The target is an (S)-ureidoglycine aminohydrolase cupin domain-containing protein from Rhodospirillales.

Target sequence: MIKRLVNAGGLPSADLEDWGKVAVPIGEPVAQLRGTSPTEKGKEPDFGIWECSPGKWQRQIKNAEFAHFVAGRCTFHAENGQVIDISAGDALYFPANSMGVWEIHETVRKTYILLP

Starting nanobody, numbered sequentially: EVQLVESGGRLVRTGGSLRLSCAASGFTFSDASFGWFRQAPGKEREVVAAILWGGSITWHADSVKGRFTISRDNAKNTVYLQMNSLKPEDTAVYYCAAVDTDLEGPNSFEYWGQGTQVTVSS

Here is the predicted structure of the unmutated complex.
């Protein structure tokens, strides 16, 4: 079945599910996660809308991920030393086992898919 | 199967020190990130420290920063929590937890130990 992420950039934050606080924050403010995923578990890769409020936090990305940022600004500080500034309109490919620090400057929203 | 076994919890006096250990088995230790959590009676479990894959990236909660230090020894498959300048409010069951998949939100840590009791007397 073909699935849609309708109005990903325009959907109000209140319509996204509360996905909780980030697991390993760095200082204040503590970033909060929201999102929605229409994924049928076990039948298709995880994909959806992801939103993160300002804050710095540690991230470990096991599966490769393609993501298109539709709002906000952030910086990813990869463990290998790469520093990537991200603005709305940018799309990124994260290789499997990427690790680093998110620095969320303005609430970001992305559409994403995790690759098997 | 994955096992995490905490040890080292005991009664100590205010201002004392204690080192907790977490022996891990059942996965490739060097591929995992670890956290120490604590739960005091009547309170929710809270993360106090975390250490990522390579071991050079650590985090400590503000309530323990400067007093507690997380570390890992990949040769011994063991994670440590060095606790200095202990206070009565540090009294809790301390849990070791691990993740070898995505580390992101509050349910990221998949594997948990049984806990070890730390009691700090006045």
């Amino acid at each position: 079945m073909i699935k849609r992420l309708v109005n990903a950039g325009g959907l109000p934050s209140a319509d996204l599910e509360d996905w909780g606080k980030v697991a390993v924050p760095i200082g204040e403010p503590v970033a909060q996660l929201r999102g929605t995923s229409p994924t049928e578990k076990g039948k298709e890769p995880d994909f959806g809308i992801w939103e993160c409020s300002p804050g710095k936090w540690q991230r470990q990305i096991k599966n490769a991920e393609f993501a298109h940022f539709v709002a906000g600004r952030c910086t990813f500080h990869a463990e290998n030393g790469q520093v990537i500034d991200i603005s709305a309109g940018d799309a990124l490919y994260f290789p499997a086992n990427s690790m680093g620090v998110w620095e969320i400057h303005e609430t970001v929203r992305k559409t994403y898919i995790l690759l098997p | 199967e994955v096992q995490l076994v905490e040890s080292g919890g005991r009664l100590v006096r205010t201002g004392g020190s204690l080192r907790l250990s977490c022996a891990a088995s059942g996965f490739t230790f060097s591929d995992a990130s670890f956290g120490w959590f604590r739960q005091a009676p009547g309170k929710e479990r809270e993360v106090v420290a975390a250490i990522l894959w390579g071991g050079s990236i650590t985090w400590h909660a503000d309530s323990v920063k400067g007093r507690f230090t997380i570390s890992r020894d990949n040769a011994k498959n063991t994670v440590y929590l060095q606790m200095n300048s202990l206070k009565p409010e540090d009294t809790a069951v301390y849990y070791c937890a691990a993740v070898d998949t995505d580390l992101e939100g509050p349910n990221s840590f998949e594997y948990w130990g049984q806990g070890t009791q730390v009691t700090v007397s006045s």

All structures and binding effects here are computed predictions, not experimental measurements.

## Trial 1

T101V + L103T + E104D scores below the starting design, which remains the template. The variant has no reliable pose. Originally, binder E104 hydrogen-bonds to target W50 and forms a salt bridge with target R59. The shorter aspartate may fall short of both, though the other substitutions could also matter.

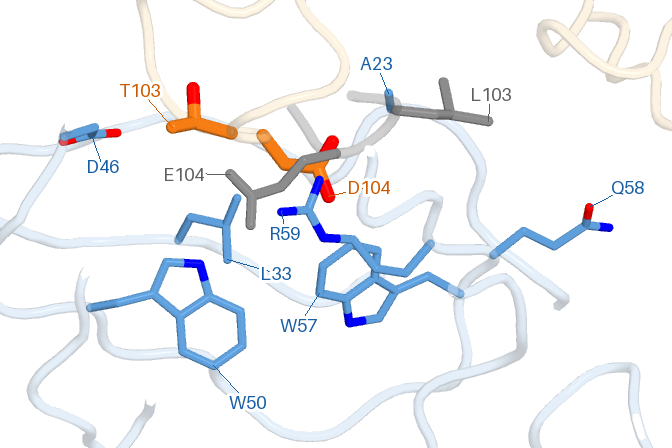
E104D and L103T near target A23, W50 and R59, with old side chains gray, new ones orange and target residues blue. These views use one predicted model apiece and draw its polar contacts as dashes; the description keeps to bonds found in a majority of the models.

## Trial 2

T58L + G105S + P106E gives a large predicted gain and becomes the template. In CDR3, S105 and N107 now hydrogen-bond to the backbone of target W19. Binder E106 pairs backbones with target K21, plausibly using the amide hydrogen that proline lacks. Binder L58 only grazes the target. The pose also shifts, so no single substitution can take the credit.

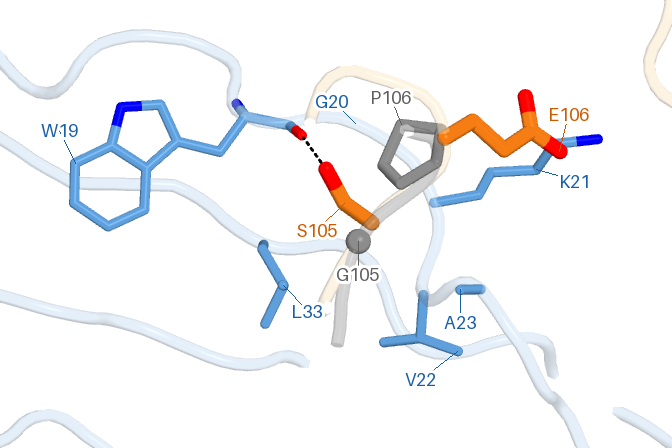
G105S and P106E beside target W19, G20 and K21.

## Trial 3

D31S + I57L + D100G is predicted to diminish binding. Binder positions 31 and 100 keep their backbone hydrogen bonds to target K62. Binder I57 rests against target V24, Q58 and M99, whereas leucine keeps only Q58, suggesting that side-chain shape matters here.

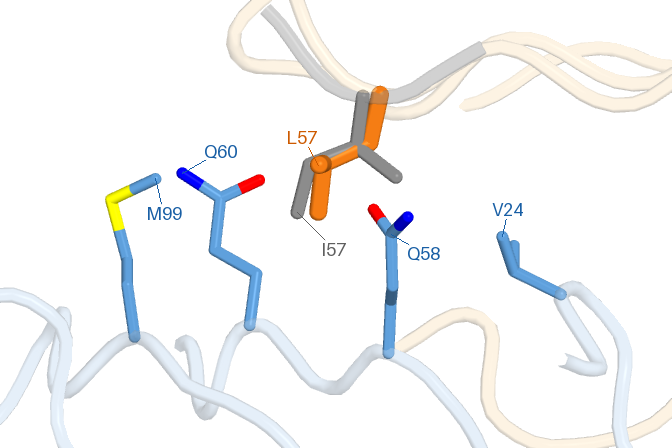
I57L among target V24, Q58, Q60 and M99.

## Trial 4

D31E + L103T + N107R scores far below the template. No dependable pose emerges. Threonine offers less nonpolar surface to target A23, and arginine may fit poorly where binder N107 meets target W19, but both explanations are tentative.

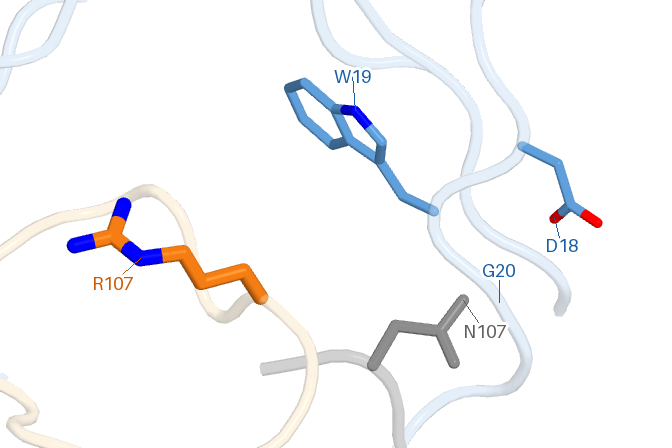
N107R laid onto the template's pose, near target D18, W19 and G20.

## Trial 5

G54N alone brings a large predicted loss. Neither residue makes much contact, yet binder I57 loses target V24 and M99, and binder N107 loses its packing against target W19. Glycine may allow a CDR2 conformation that asparagine disturbs.

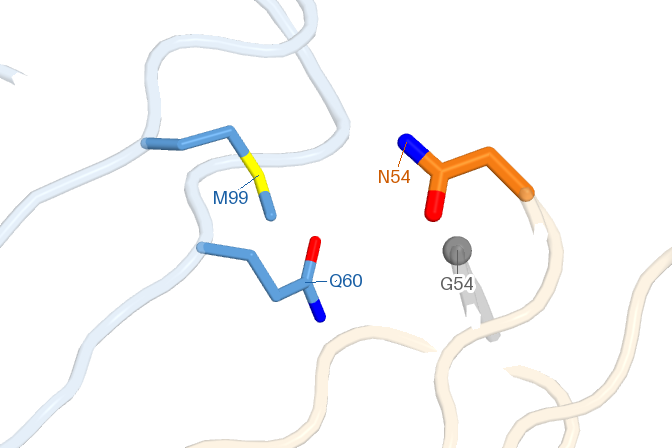
G54N near target Q60 and M99.

## Trial 6

L103Y scores below the template. Tyrosine lies against target A23 just as leucine does. Elsewhere, binder W59 loses target P25, while binder D100 gains a salt bridge to target K41. These mixed changes do not clearly explain the result.

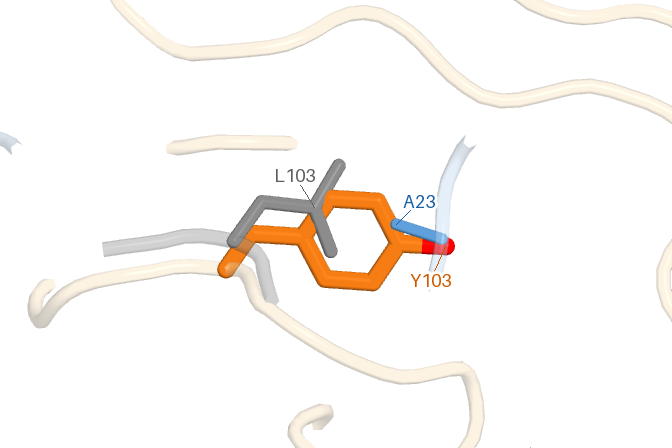
L103Y beside target A23.

## Trial 7

D102Y + S105L + N107Y is predicted to diminish binding sharply. The variant cannot be placed with confidence. In the template, binder D102 pairs with the charge of target R59, while binder S105 and N107 bond to the backbone of target W19. Bulkier side chains probably suit these polar contacts poorly.

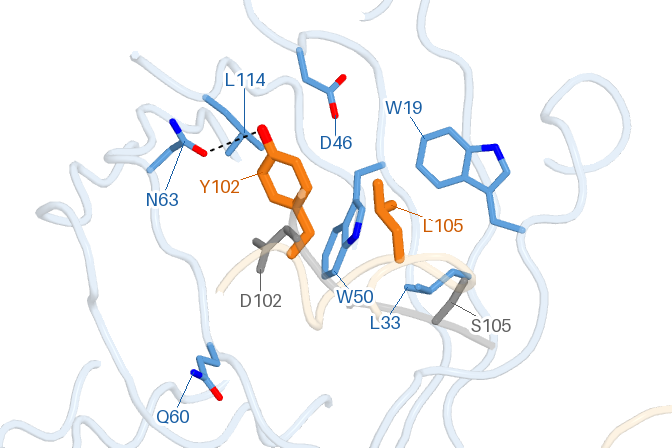
S105L and D102Y near target W19, L33 and N63.

## Trial 8

With W53Q + E104K + N107E, the predicted loss is large. Binder K104 finds a salt bridge with target D46, but gives up glutamate's bonds to target W50 and R59. Binder Q53 loses packing against target Q60 and N97, and binder E107 loses the hydrogen bond to target W19. The new charge pair apparently cannot compensate.

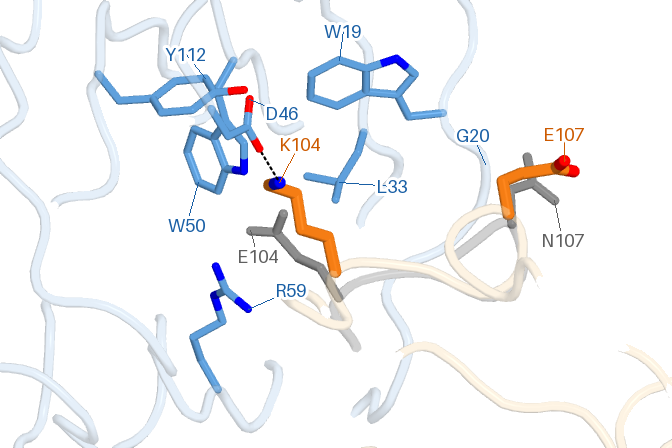
E104K and N107E among target W19, D46, W50 and R59.

## Trial 9

I57L + W59L + T101L scores well below the template. Binder position 57 loses nearly all its packing, and L59 keeps target V24 but no longer reaches target P25. Binder position 101 stays peripheral. Thinner hydrophobic coverage of this target loop is a likely contributor.

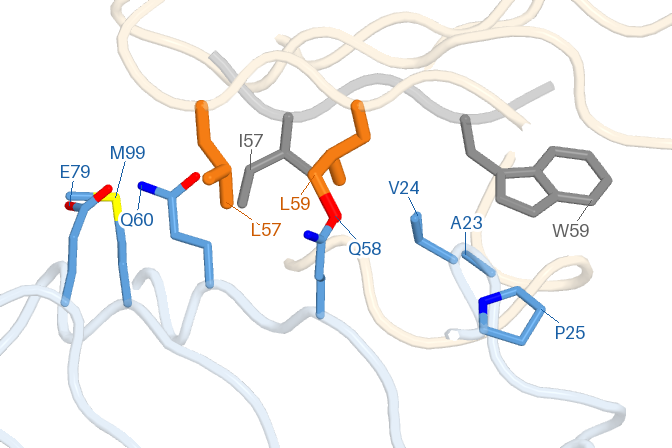
I57L and W59L near target V24, P25, Q58 and M99.

## Trial 10

W53Y + L103F + E106D yields a predicted loss. Both new aromatics retain their predecessors' partners, with binder Y53 now hydrogen-bonding to target N97. The shorter binder D106 keeps its backbone bond to target K21 but stops packing against it, which may account for part of the loss.

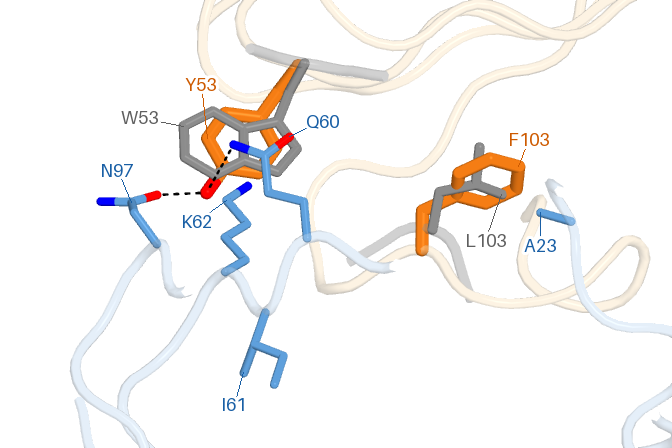
W53Y and L103F near target A23, Q60, K62 and N97.

## Trial 11

S56D + D102E + N107S scores about level with the template and is not kept. Binder E102 preserves the salt bridge to target R59 and also reaches target N63 and L114. Binder S107 holds target W19 as asparagine does, and binder D56 makes no lasting contact. Extra contacts need not improve a prediction.

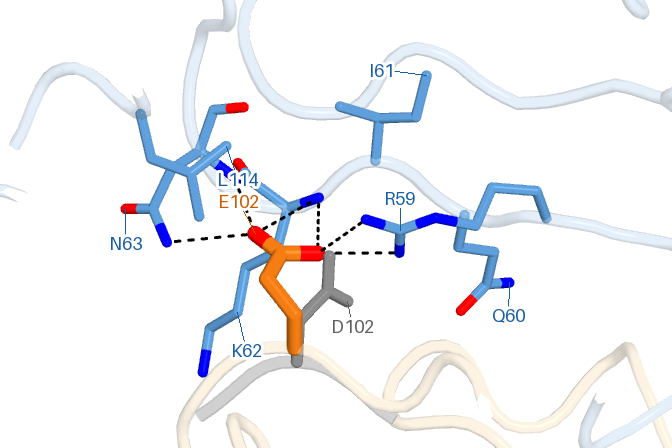
D102E among target R59, K62, N63 and L114.

## Trial 12

W53A + E106P + N107D is predicted to diminish binding greatly. Proline removes the backbone bond to target K21, binder D107 lets go of target W19, and alanine loses tryptophan's packing against target Q60, K62 and N97. The pose shifts and some starting contacts return, consistent with CDR3 backbone pairing helping to orient the binder.

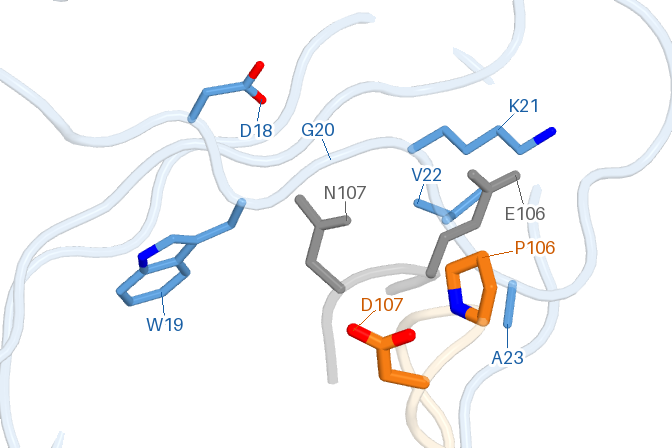
E106P and N107D along target W19, K21, V22 and A23.

## Trial 13

D102N + E106V + F109Y scores above the template and replaces it. Binder N102 trades the salt bridge to target R59 for packing against target I61 and a hydrogen bond to target N63. Binder V106 keeps both contacts with target K21, while binder Y109 has no stable partner. Neither negative charge seems essential, though the source of the gain is unresolved.

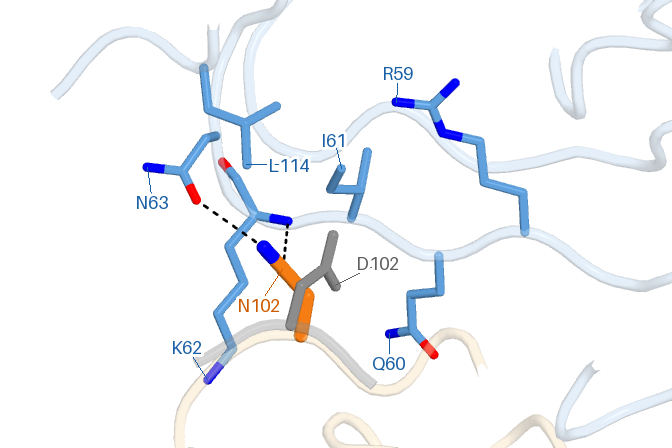
D102N among target R59, I61, K62 and N63.

## Trial 14

W53G + I57Q + T101Y produces a predicted loss. Binder G53 keeps the backbone bond to target Q60 but loses all the ring's packing. Binder Q57 moves from target Q58 and Q60 to E79 and M99, and binder Y101 only skims the surface. The missing packing plausibly outweighs the new contacts.

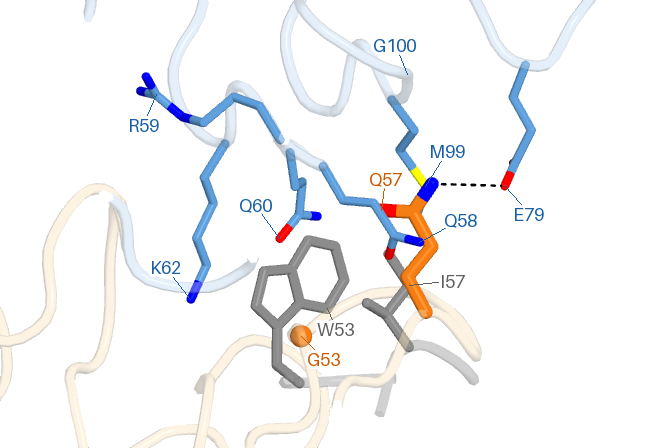
I57Q and W53G near target Q58, Q60, K62 and E79.

## Trial 15

D31E + L103I + V106L scores far below the template. Binder E31 loses its backbone bond to target K62, and binder I103 leaves target A23. Binder L106 still bonds to target K21 but leans on A23 instead. Binder W53 also loses contacts, so these conservative substitutions may together unsettle the fit.

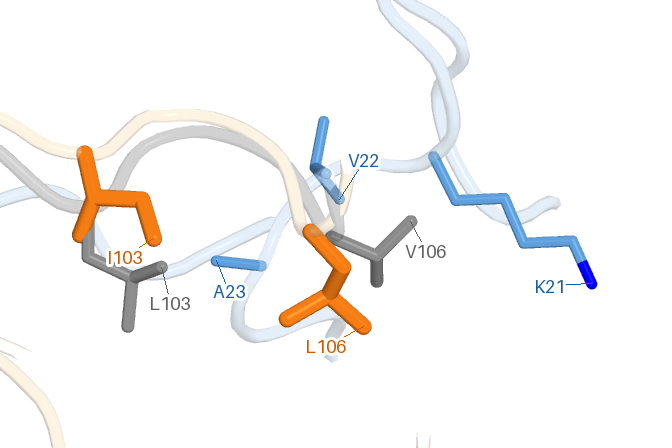
V106L and L103I beside target K21, V22 and A23.

## Trial 16

For W53S + S105M + V106D, the predicted loss is large. There is no trustworthy pose to interpret. The substitutions remove the ring covering target Q60 and K62 and the hydroxyl that bonds to target W19, either of which could matter.

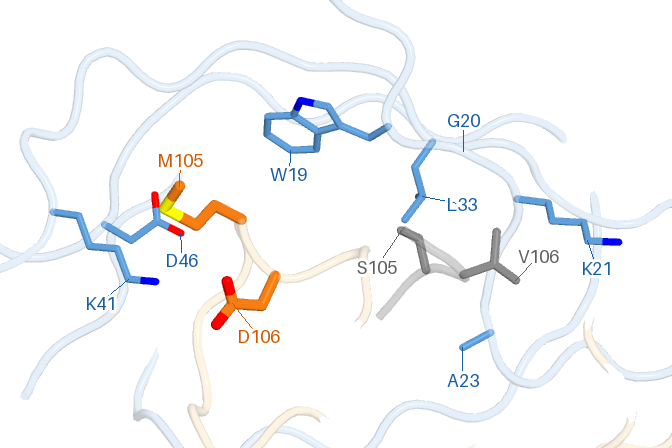
S105M and V106D laid onto the template's pose, near target W19, K21 and L33.

## Trial 17

I57Y + T101S + N107S is predicted to diminish binding. Binder Y57 exchanges target Q60 for M99 and a hydrogen bond to target E79. Binder S107 adds backbone pairing with target W19, while binder S101 remains marginal. The contacts look richer and leave the loss unexplained.

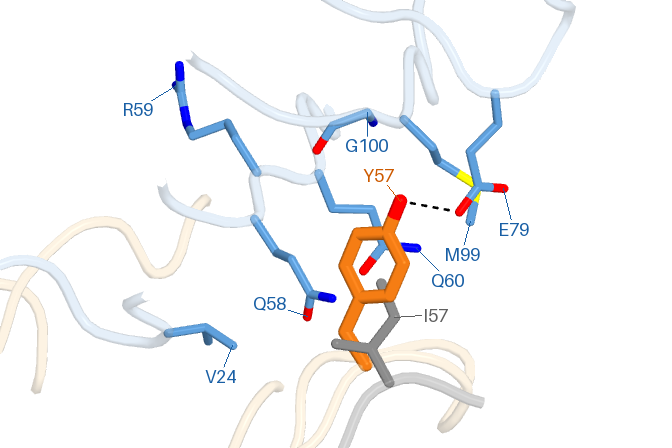
I57Y among target Q58, Q60, E79 and M99.

## Trial 18

S108D is predicted to boost binding and joins the template. Neither serine nor aspartate contacts the target steadily. However, binder E104 gains packing against target I61, and binder S105 gains a hydrogen bond to the backbone of target K21. The effect may be indirect, through the shape of CDR3.

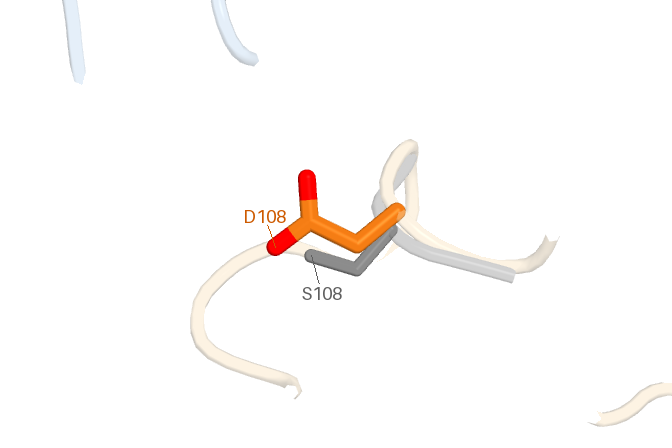
S108D, with no target residue close enough to draw.

## Trial 19

L103W scores far below the template. Tryptophan keeps target A23 and adds target V24 and a backbone bond to target R59. Meanwhile, binder L52 loses target V24 and binder N102 loses target I61. Together with L103Y, this suggests that large rings here disturb other parts of the interface.

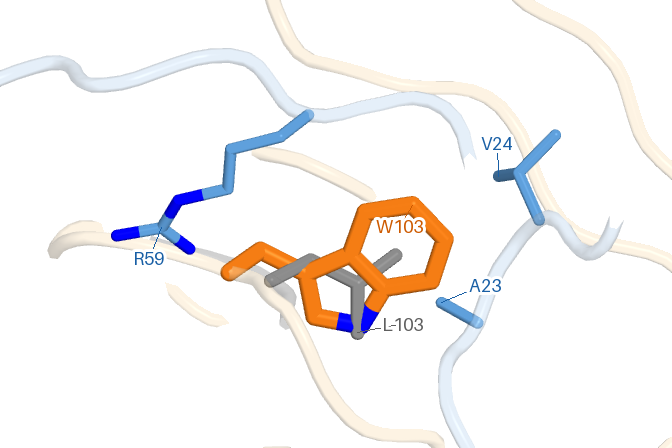
L103W beside target A23, V24 and R59.

## What the predictions favor

The best design comes from trial 18. It carries T58L + D102N + G105S + P106V + S108D + F109Y and scores far above the start, with a confidently modelled interface.

Final sequence: EVQLVESGGRLVRTGGSLRLSCAASGFTFSDASFGWFRQAPGKEREVVAAILWGGSILWHADSVKGRFTISRDNAKNTVYLQMNSLKPEDTAVYYCAAVDTNLESVNDYEYWGQGTQVTVSS

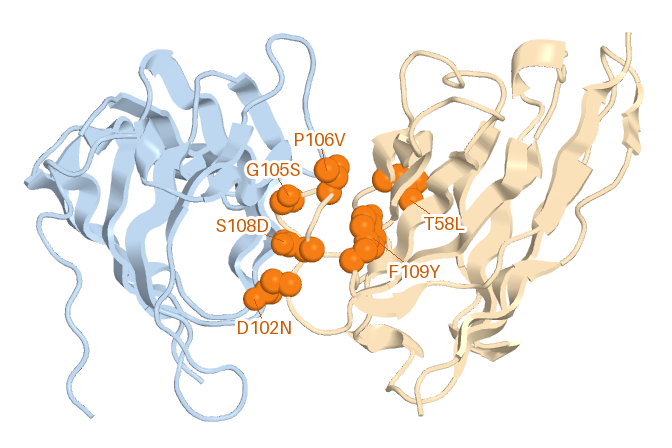
The final complex, with the target pale blue, the binder pale orange and side chains that differ from the start as orange spheres.

The predictions favor a CDR3 that hydrogen-bonds along the target backbone at W19, K21 and A23. On the binder, that means glutamate at 104, which also bonds to target W50, small polar residues at 105 and 107, and a residue such as valine at 106 that can both pair backbones and pack. Leucine is preferred at 103, neutral asparagine serves at 102, and aspartate helps at 108 without direct contact.

In CDR2, they favor the hydrophobic set L52, W53, I57 and W59, covering target V24, P25, Q58, Q60 and K62, with glycine retained at binder position 54.

The clearest things to avoid in the binder are asparagine at 54 and large aromatics at 103, which lose on their own. Combined substitutions also argue, less directly, against proline at 106, bulk at 105, shrinking W53 or W59, and shortening E104 or reversing its charge.